Exposed aromatic rings on a β-sheet pose an awkward chemical problem: a binder has to cover them with nonpolar atoms while accommodating the charges and backbone groups around them. The site considered here, on a DUF4352 domain-containing protein from Synechocystis, offered phenylalanines on its strands, flanked by charged residues, loops and a short helix.

Target sequence: MTSPISGENQGVIMRVDDIVQDGRRLQLSVNLQNNSAEEVEFLYSFLEVRDQDNNLLSSFADSLPPSLPGDRQVYNGTIELFGPLPDSVRSVSIRLASYPDEKVKLQIDAIPIP

Starting minibinder, 81 residues: DLKPGQRIRFLHAEENKGEVISARAADDEKGRTVYLFVVIAPSAEAVRPGNEFLAAGRRFRILKSQKDKKYFFNLVAEELN

The two are predicted to dock like this:
């Protein structure tokens, strides 16, 4: 049994469900859930994925809703990392903040990379 | 030549005008160059995967498209010869 890798802020939860490495591709299966009463908007162009040395990695978020309803439903998507990951990368972190004023800040640290 | 403000023409949409917000090159899982774009586009139809666009005299095919908000899209694209 593995513990969930997640971050929560103001009733909004982001979880990493799976980490898949296929050749040079590294893909994170993630989900979002908003248990608050208010709709939360994210700009995925501002999503940051960094390695353990704080280096920004090229990433692309896919299939996640730009506007996250306060309906407590789980919305699944992926974060794909681009460029061959250096062998030195051992873990990554995700940071995502709501638009426009970053009232909801989600952070997941120390996601292990095999 | 893919600087912010660069005009885009989407080839498979009725409303076909757009604009580059940012672009950067990266490698896909097979080591081939892809481009990570943030664009202004008139609709999700204009940026549907498989569709093509011109920017700065260069031609691209959209591989992935993620809506950020109305008229703003994140794209993964490959350049065509």
């Amino acid at each position: 049994m593995t513990s969930p890798i997640s971050g929560e802020n103001q009733g909004v939860i982001m979880r990493v469900d799976d980490i898949v490495q296929d050749g040079r591709r590294l893909q994170l299966s993630v989900n979002l859930q908003n248990n608050s009463a208010e709709e939360v908007e994210f700009l995925y162009s501002f999503l940051e994925v960094r390695d353990q040395d704080n280096n920004l990695l090229s990433s692309f978020a896919d299939s996640l809703p730009p506007s996250l309803p306060g309906d407590r439903q789980v919305y699944n998507g992926t974060i794909e990392l681009f460029g061959p990951l250096p062998d030195s990368v051992r873990s990554v972190s995700i940071r995502l903040a709501s638009y426009p004023d970053e009232k909801v800040k989600l952070q997941i640290d120390a996601i292990p990379i095999p | 030549d893919l600087k912010p403000g660069q005009r885009i023409r989407f080839l498979h949409a009725e409303e076909n005008k757009g604009e580059v917000i940012s672009a950067r090159a990266a490698d896909d899982e097979k080591g081939r160059t892809v481009y990570l774009f943030v664009v202004i586009a008139p609709s999700a139809e204009a940026v549907r995967p498989g569709n093509e666009f011109l920017a700065a005299g260069r031609r691209f095919r959209i591989l992935k498209s993620q809506k950020d908000k109305k008229y703003f899209f994140n794209l993964v694209a490959e350049e065509l010869n």

All structures and effects on binding described here came from computation, and none from measurement.

In the starting model, binder Ala26, Val34, Leu36 and Val76 gathered around target Phe82, while binder Lys64, Gln66, Asn74 and Val76 lay against target Phe60. Binder Asp27 and Asp68 added hydrogen bonds to the target's backbone. Each variant was made by swapping residues in the incumbent, the best design up to that point, and was compared with it.

The first variant changed lysine 64 to phenylalanine and glutamine 66 to phenylalanine, and it ranked far worse. On the binder's fifth strand, Lys64 had formed a salt bridge with target Glu80, and Gln66 had hydrogen-bonded to the backbone of target Ser63 and Leu64. Phenylalanine can do neither, which may have outweighed any benefit of placing rings near target Phe60. The variant could not be placed reliably on the target, and the two effects could not be separated.

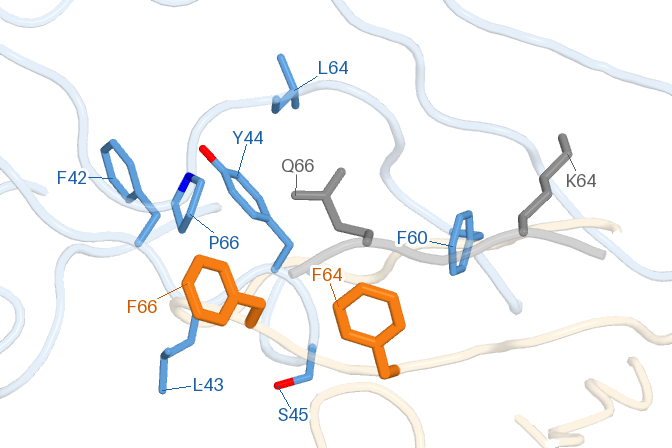
Lysine 64 and glutamine 66 to phenylalanine, laid onto the earlier pose near target Tyr44, Phe60 and Leu64, with old side chains gray, new ones orange and target residues blue. These views use one predicted model apiece and draw its polar contacts as dashes; the description keeps to bonds found in a majority of the models.

Swapping leucine 36 to tryptophan left the ranking about the same. The leucine, on the third strand, had rested against target Phe82. The tryptophan found no lasting partner, and the binder adopted a different pose, perhaps because an indole did not fit the space the leucine had filled. The starting design remained the incumbent.

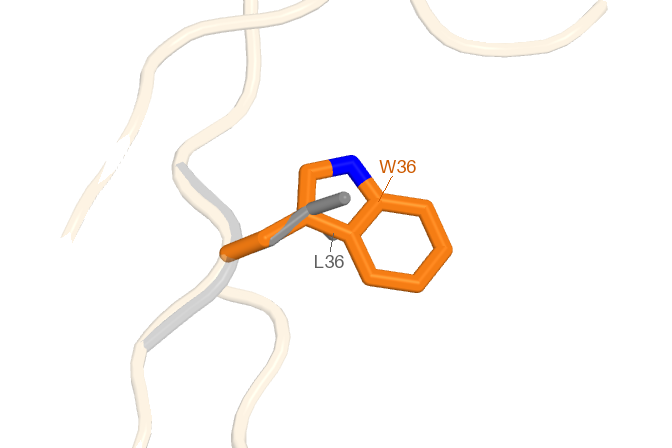
Leucine 36 to tryptophan, with the old binder laid onto the new pose and no target residue near enough to draw.

Next came aspartate 28 to glycine with lysine 67 to valine, a pair that ranked level with the incumbent. Binder Asp28 had only grazed target Phe82, and glycine made no stable contact. Binder Val67 settled against target Pro66, which the lysine had merely brushed. This small nonpolar contact brought no evident net benefit, and neither swap was kept.

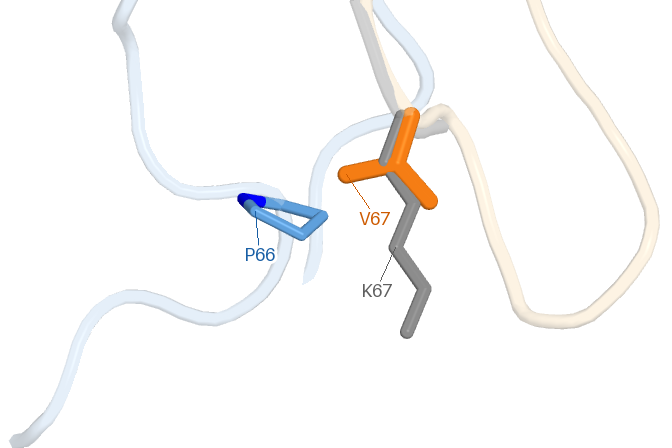
Lysine 67 to valine, beside target Pro66.

Changing glycine 31 to glutamate, serine 65 to tryptophan and glutamine 66 to tryptophan gave a far poorer predicted binder. Binder Gly31 had been at the fringe of target Arg24, and binder Ser65 at the fringe of target Phe60 and Asp62. No dependable pose emerged for the variant. Adjacent indoles may have crowded the fifth strand's approach while removing the glutamine's hydrogen bonds, although no single swap could be blamed.

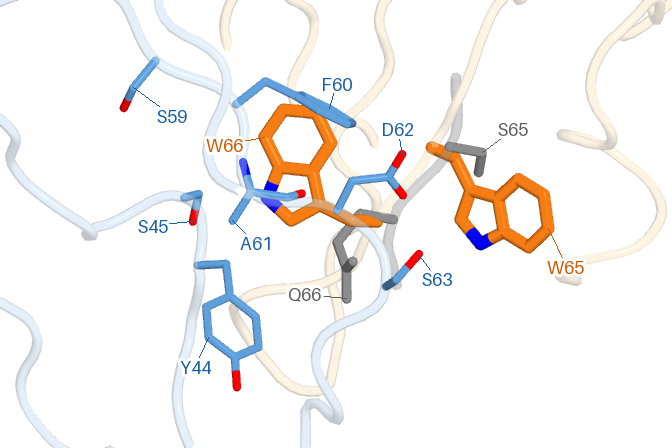
Serine 65 and glutamine 66 to tryptophan, laid onto the earlier pose near target Tyr44, Phe60 and Asp62.

With aspartate 27 to glutamate alone, the design ranked better. Both residues, on the second strand, lay against target Gly83 and Pro84 and made a backbone-to-backbone hydrogen bond with that glycine. Glutamate keeps the charge and adds a methylene of reach. Elsewhere, binder Lys67 gained contact with target Pro66, but the unchanged local contacts did not explain the improvement. This variant became the incumbent.

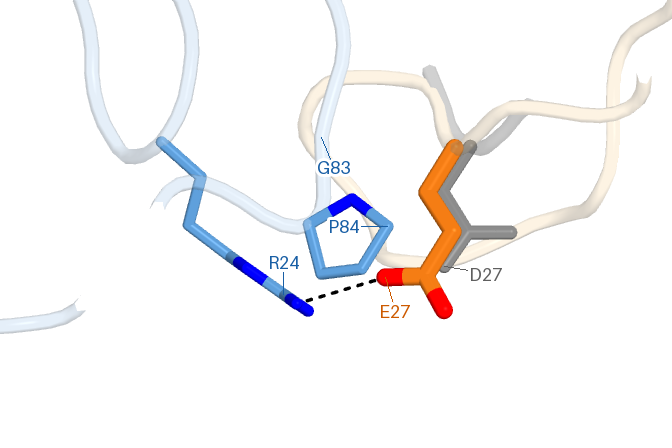
Aspartate 27 to glutamate, with target Arg24, Gly83 and Pro84.

The following variant combined glutamine 66 to alanine with phenylalanine 72 to leucine and was a better predicted binder. Binder Ala66 kept contact with target Phe60 but gave up the glutamine's hydrogen bonds and its contacts with target Tyr44 and Asp62. On the sixth strand, binder Leu72 reached target Leu43, whereas the phenylalanine had lacked a regular partner.

Other contacts shifted too. Binder Lys69 gained a salt bridge to target Glu41 and traded its hydrogen bond to target Tyr99 for packing. Binder Glu29 lost a salt bridge to target Arg25 and came near the like charge of target Glu80, while binder Lys67 eased away from target Pro66. Smaller side chains may have let the surfaces fit more comfortably, and interfacial hydrogen bonds do not always repay the cost of shedding water. Both swaps were carried forward, their separate contributions unknown.

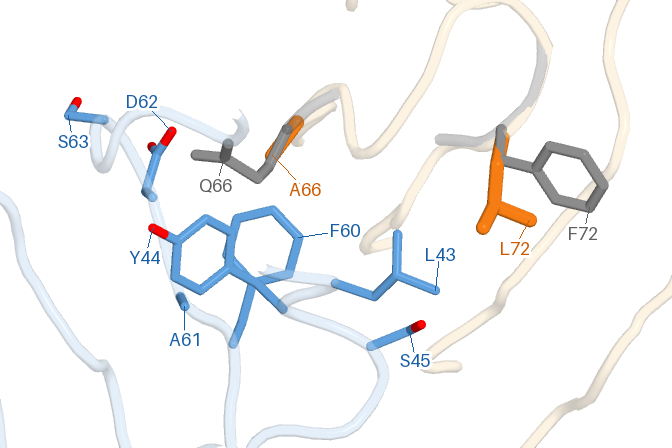
Glutamine 66 to alanine and phenylalanine 72 to leucine, with target Leu43, Tyr44, Phe60 and Asp62.

Arginine 7 to proline, glutamate 29 to aspartate and isoleucine 40 to valine together made no appreciable difference to the rank. Binder positions 7 and 40 had no sustained contact before or after, and the shorter acid in the loop at 29 still met target Arg24 and Arg25. It avoided the like charge of target Glu80, but binder Ala26 lost target Phe82 and binder Lys69 lost its salt bridge. These changes may have cancelled out, and the incumbent stayed.

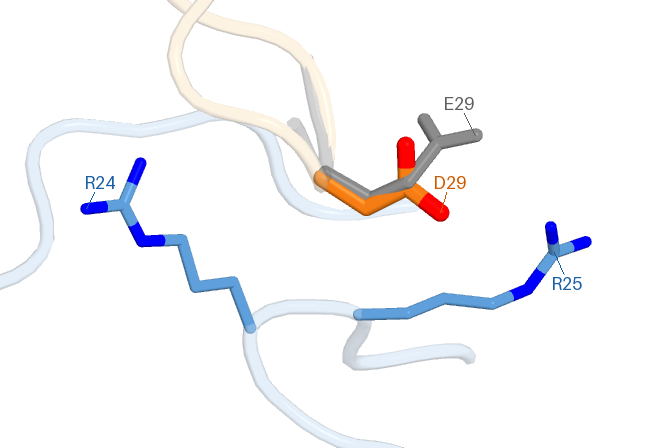
Glutamate 29 to aspartate, beside target Arg24 and Arg25.

The single swap of valine 76 to phenylalanine ranked far worse. From the binder's sixth strand, the valine had touched both target Phe60 and Phe82. The phenylalanine held no consistent contact, and the binder sat differently. The likely reason was steric: a compact branched side chain could nestle against both target rings, where another ring had too little room.

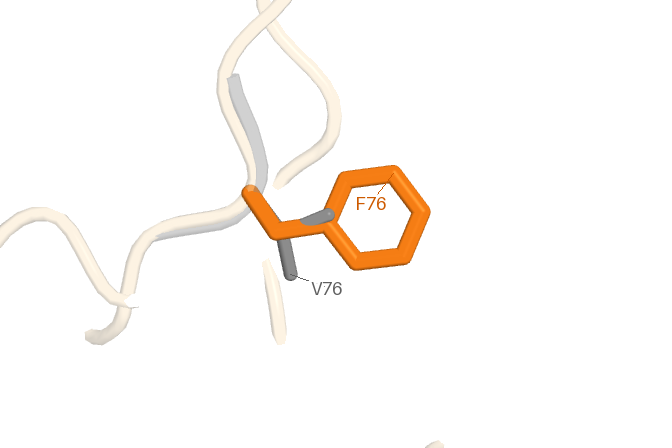
Valine 76 to phenylalanine, with the old binder overlaid on the new pose and no target residue in range.

A variant carrying valine 38 to isoleucine, alanine 66 to lysine and valine 76 to glutamate was a much poorer predicted binder. The pose changed and all three positions disengaged, costing the contacts they had made with target Ser45, Phe60 and Phe82. Burying charges against aromatic rings carries a desolvation penalty, which was a plausible cause, though the extra bulk at binder position 38 could also have contributed.

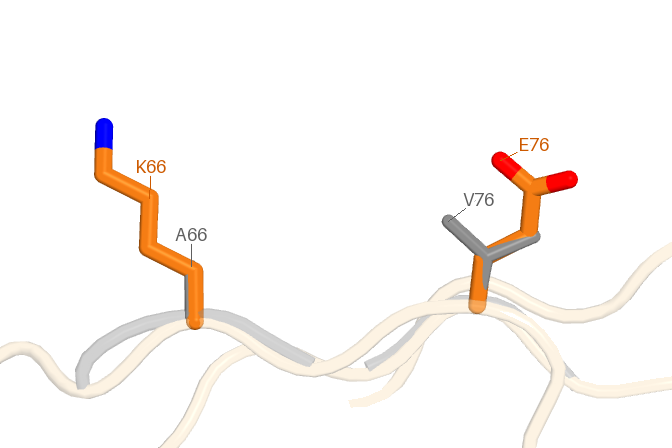
Alanine 66 to lysine and valine 76 to glutamate, with the old binder laid onto the new pose and no target residue close enough to show.

Swapping arginine 24 to valine, tyrosine 71 to asparagine and asparagine 74 to serine produced a near tie with the incumbent. The binder's Arg24 had hydrogen-bonded to target Ser58 and the backbone of target Leu56, whereas valine only skimmed that serine. Binder Ser74 stayed against target Phe60 and formed a hydrogen bond with target Ser45, suggesting that either small polar residue could serve there. Binder loop position 71 remained uninvolved. None of these swaps was adopted from this variant.

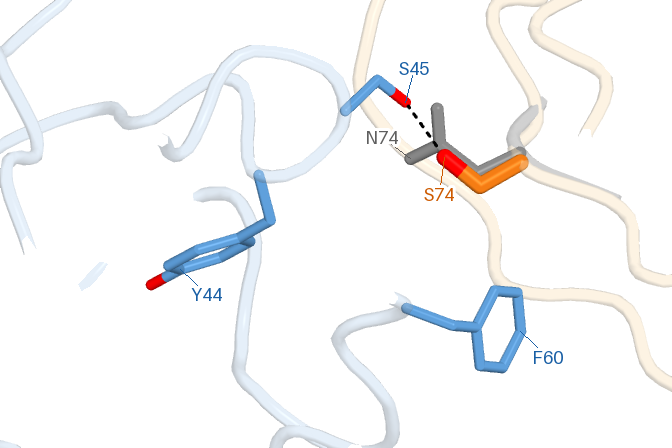
Asparagine 74 to serine, with target Tyr44, Ser45 and Phe60.

Glutamate 29 to glutamine, leucine 36 to methionine and lysine 67 to methionine, taken together, also ranked about the same. Binder Gln29 stayed against target Arg24 and Arg25 without bringing a negative charge near target Glu80. The flexible binder Met36 retained target Phe82 and exchanged target Ser58 for Ser59 and Phe60, while binder Met67 hardly reached target Pro66. Binder Ala26 lost its contact with target Phe82, possibly offsetting any gain, and the incumbent was retained.

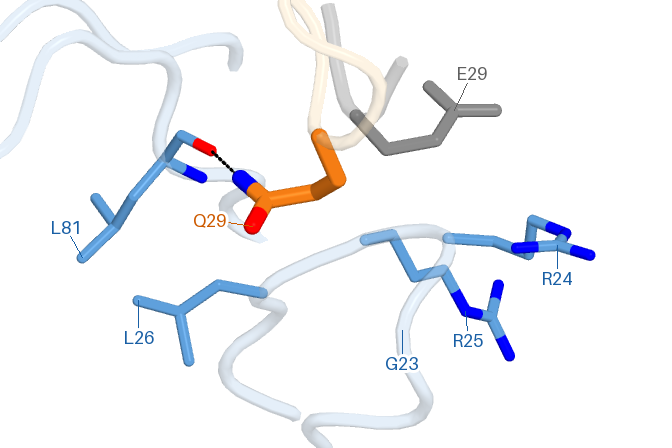
Glutamate 29 to glutamine, with target Arg24, Arg25 and Leu81.

The next combination, arginine 7 to proline, glutamate 15 to valine and arginine 24 to valine, ranked better. Binder positions 7 and 15 had no persistent target contact in either form, and binder Val24 again gave up the hydrogen bonds to target Leu56 and Ser58. The contacts therefore offered no explanation. The swaps at 7 and 24 had each appeared in a neutral variant, but with different companions, so the gain could not be assigned to position 15. All three entered the new incumbent.

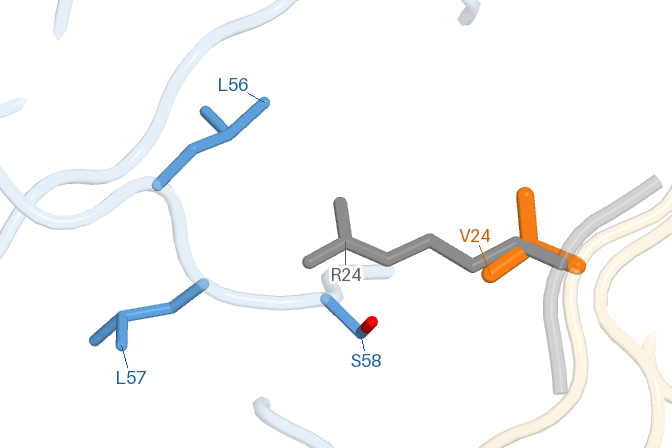
Binder arginine 24 to valine, beside target Leu56, Leu57 and Ser58.

With glutamate 29 to isoleucine, serine 65 to tyrosine and asparagine 74 to histidine, the design ranked far worse. It had no trustworthy pose, leaving only the old contacts to reason from. Isoleucine removed an acid beside target Arg24 and Arg25, while tyrosine and histidine put rings where smaller residues had bordered target Phe60. Crowding there would fit the earlier result with tryptophan at binder position 65, but neither variant isolated that position.

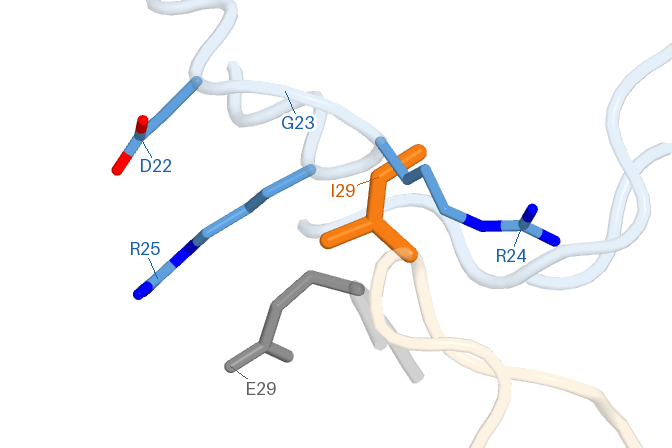
Glutamate 29 to isoleucine, laid onto the earlier pose near target Asp22, Arg24 and Arg25.

Pairing alanine 26 to phenylalanine with valine 38 to serine yielded a far poorer predicted binder. The new ring still met target Phe82, but binder Val34 lost that residue, and binder Glu27 no longer nestled against target Gly83 and Pro84. This suggested that the ring had pushed its neighbours off the target. Binder Ser38 also kept only a faint contact with target Ser45, so either swap could have been costly.

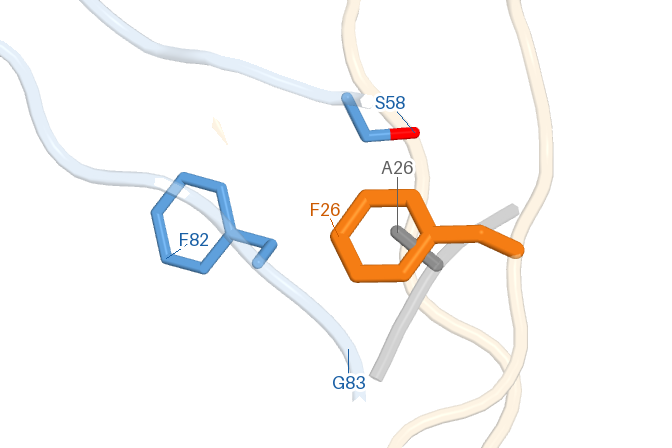
Alanine 26 to phenylalanine, with target Ser58, Phe82 and Gly83.

Lysine 64 to arginine together with serine 65 to glutamine ranked worse. Binder Arg64 stayed on target Phe60 and formed salt bridges with both target Asp62 and Glu80. Binder Gln65 remained marginal, and binder Ala66 gained contact with target Asp62. These richer contacts did not account for the decline, though the cost of ordering and desolvating larger polar groups may have played a part. The pair was dropped.

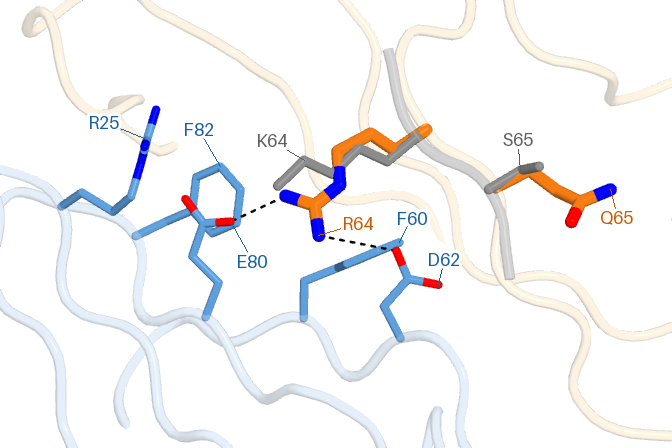
Lysine 64 to arginine and serine 65 to glutamine, with target Arg25, Phe60, Asp62 and Glu80.

After a swap of valine 15 to asparagine, the rank was essentially unchanged. Neither residue engaged the target from this binder loop, although binder Lys69 lost its contact with target Tyr99. The tolerance of a polar amide suggested that valine's hydrophobicity was not essential here. The incumbent kept Val15.

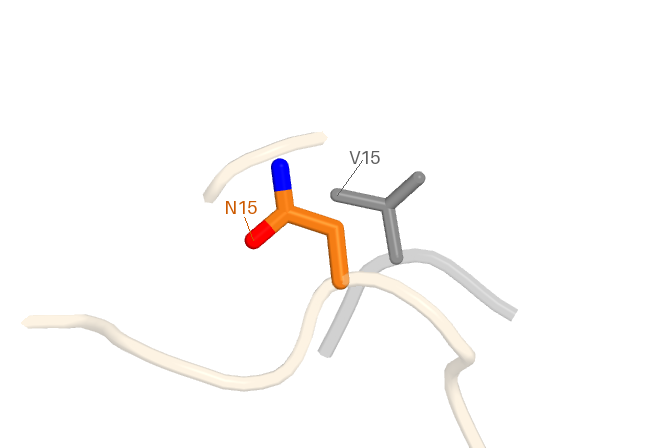
Valine 15 to asparagine, with no target residue near enough to draw.

The best design overall was thus the incumbent that carried arginine 7 to proline, glutamate 15 to valine, arginine 24 to valine, aspartate 27 to glutamate, glutamine 66 to alanine and phenylalanine 72 to leucine. It ranked far better than the start, and its interface was predicted with confidence.

Final sequence: DLKPGQPIRFLHAEVNKGEVISAVAAEDEKGRTVYLFVVIAPSAEAVRPGNEFLAAGRRFRILKSAKDKKYLFNLVAEELN

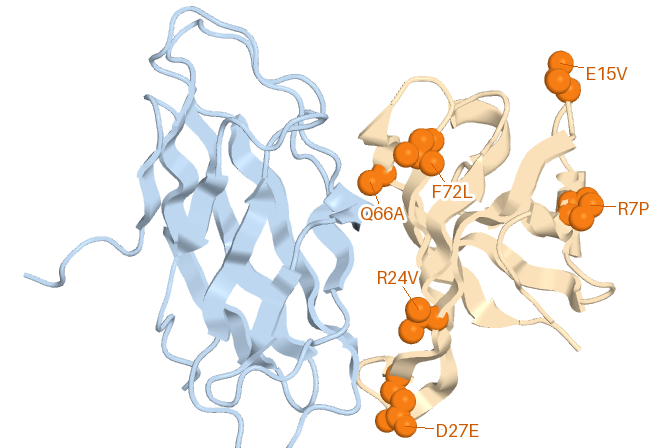
The whole final complex, with the target pale blue, the binder pale orange and side chains that differ from the start as orange spheres.

Against this target, the predictions favored compact nonpolar side chains over the exposed rings: binder Ala26, Val34 and Leu36 around target Phe82, binder Ala66 on target Phe60, and binder Val76 touching both. Near the target's helix, the best design retained binder Val38 and a small polar residue at 74, with binder Asp68 hydrogen-bonding to target Tyr44 and Ser45 and binder Lys69 lying on target Leu43 and Tyr99. Binder positions 34, 68 and 69 were never varied, so their roles rested on modelled contacts alone. Glutamate was preferred to aspartate at binder position 27, beside target Gly83, and binder Lys64 supplied a salt bridge to target Glu80.

The clearest thing to avoid in the predictions was phenylalanine at binder position 76. Variants with rings at binder positions 26, 64, 65, 66 or 74, or new charges at 66 and 76, also ranked far worse, though those swaps always came in combination. The predictions favored side chains small enough to fit around the target's own rings, and extra bulk or an extra salt bridge was no guarantee of a better rank.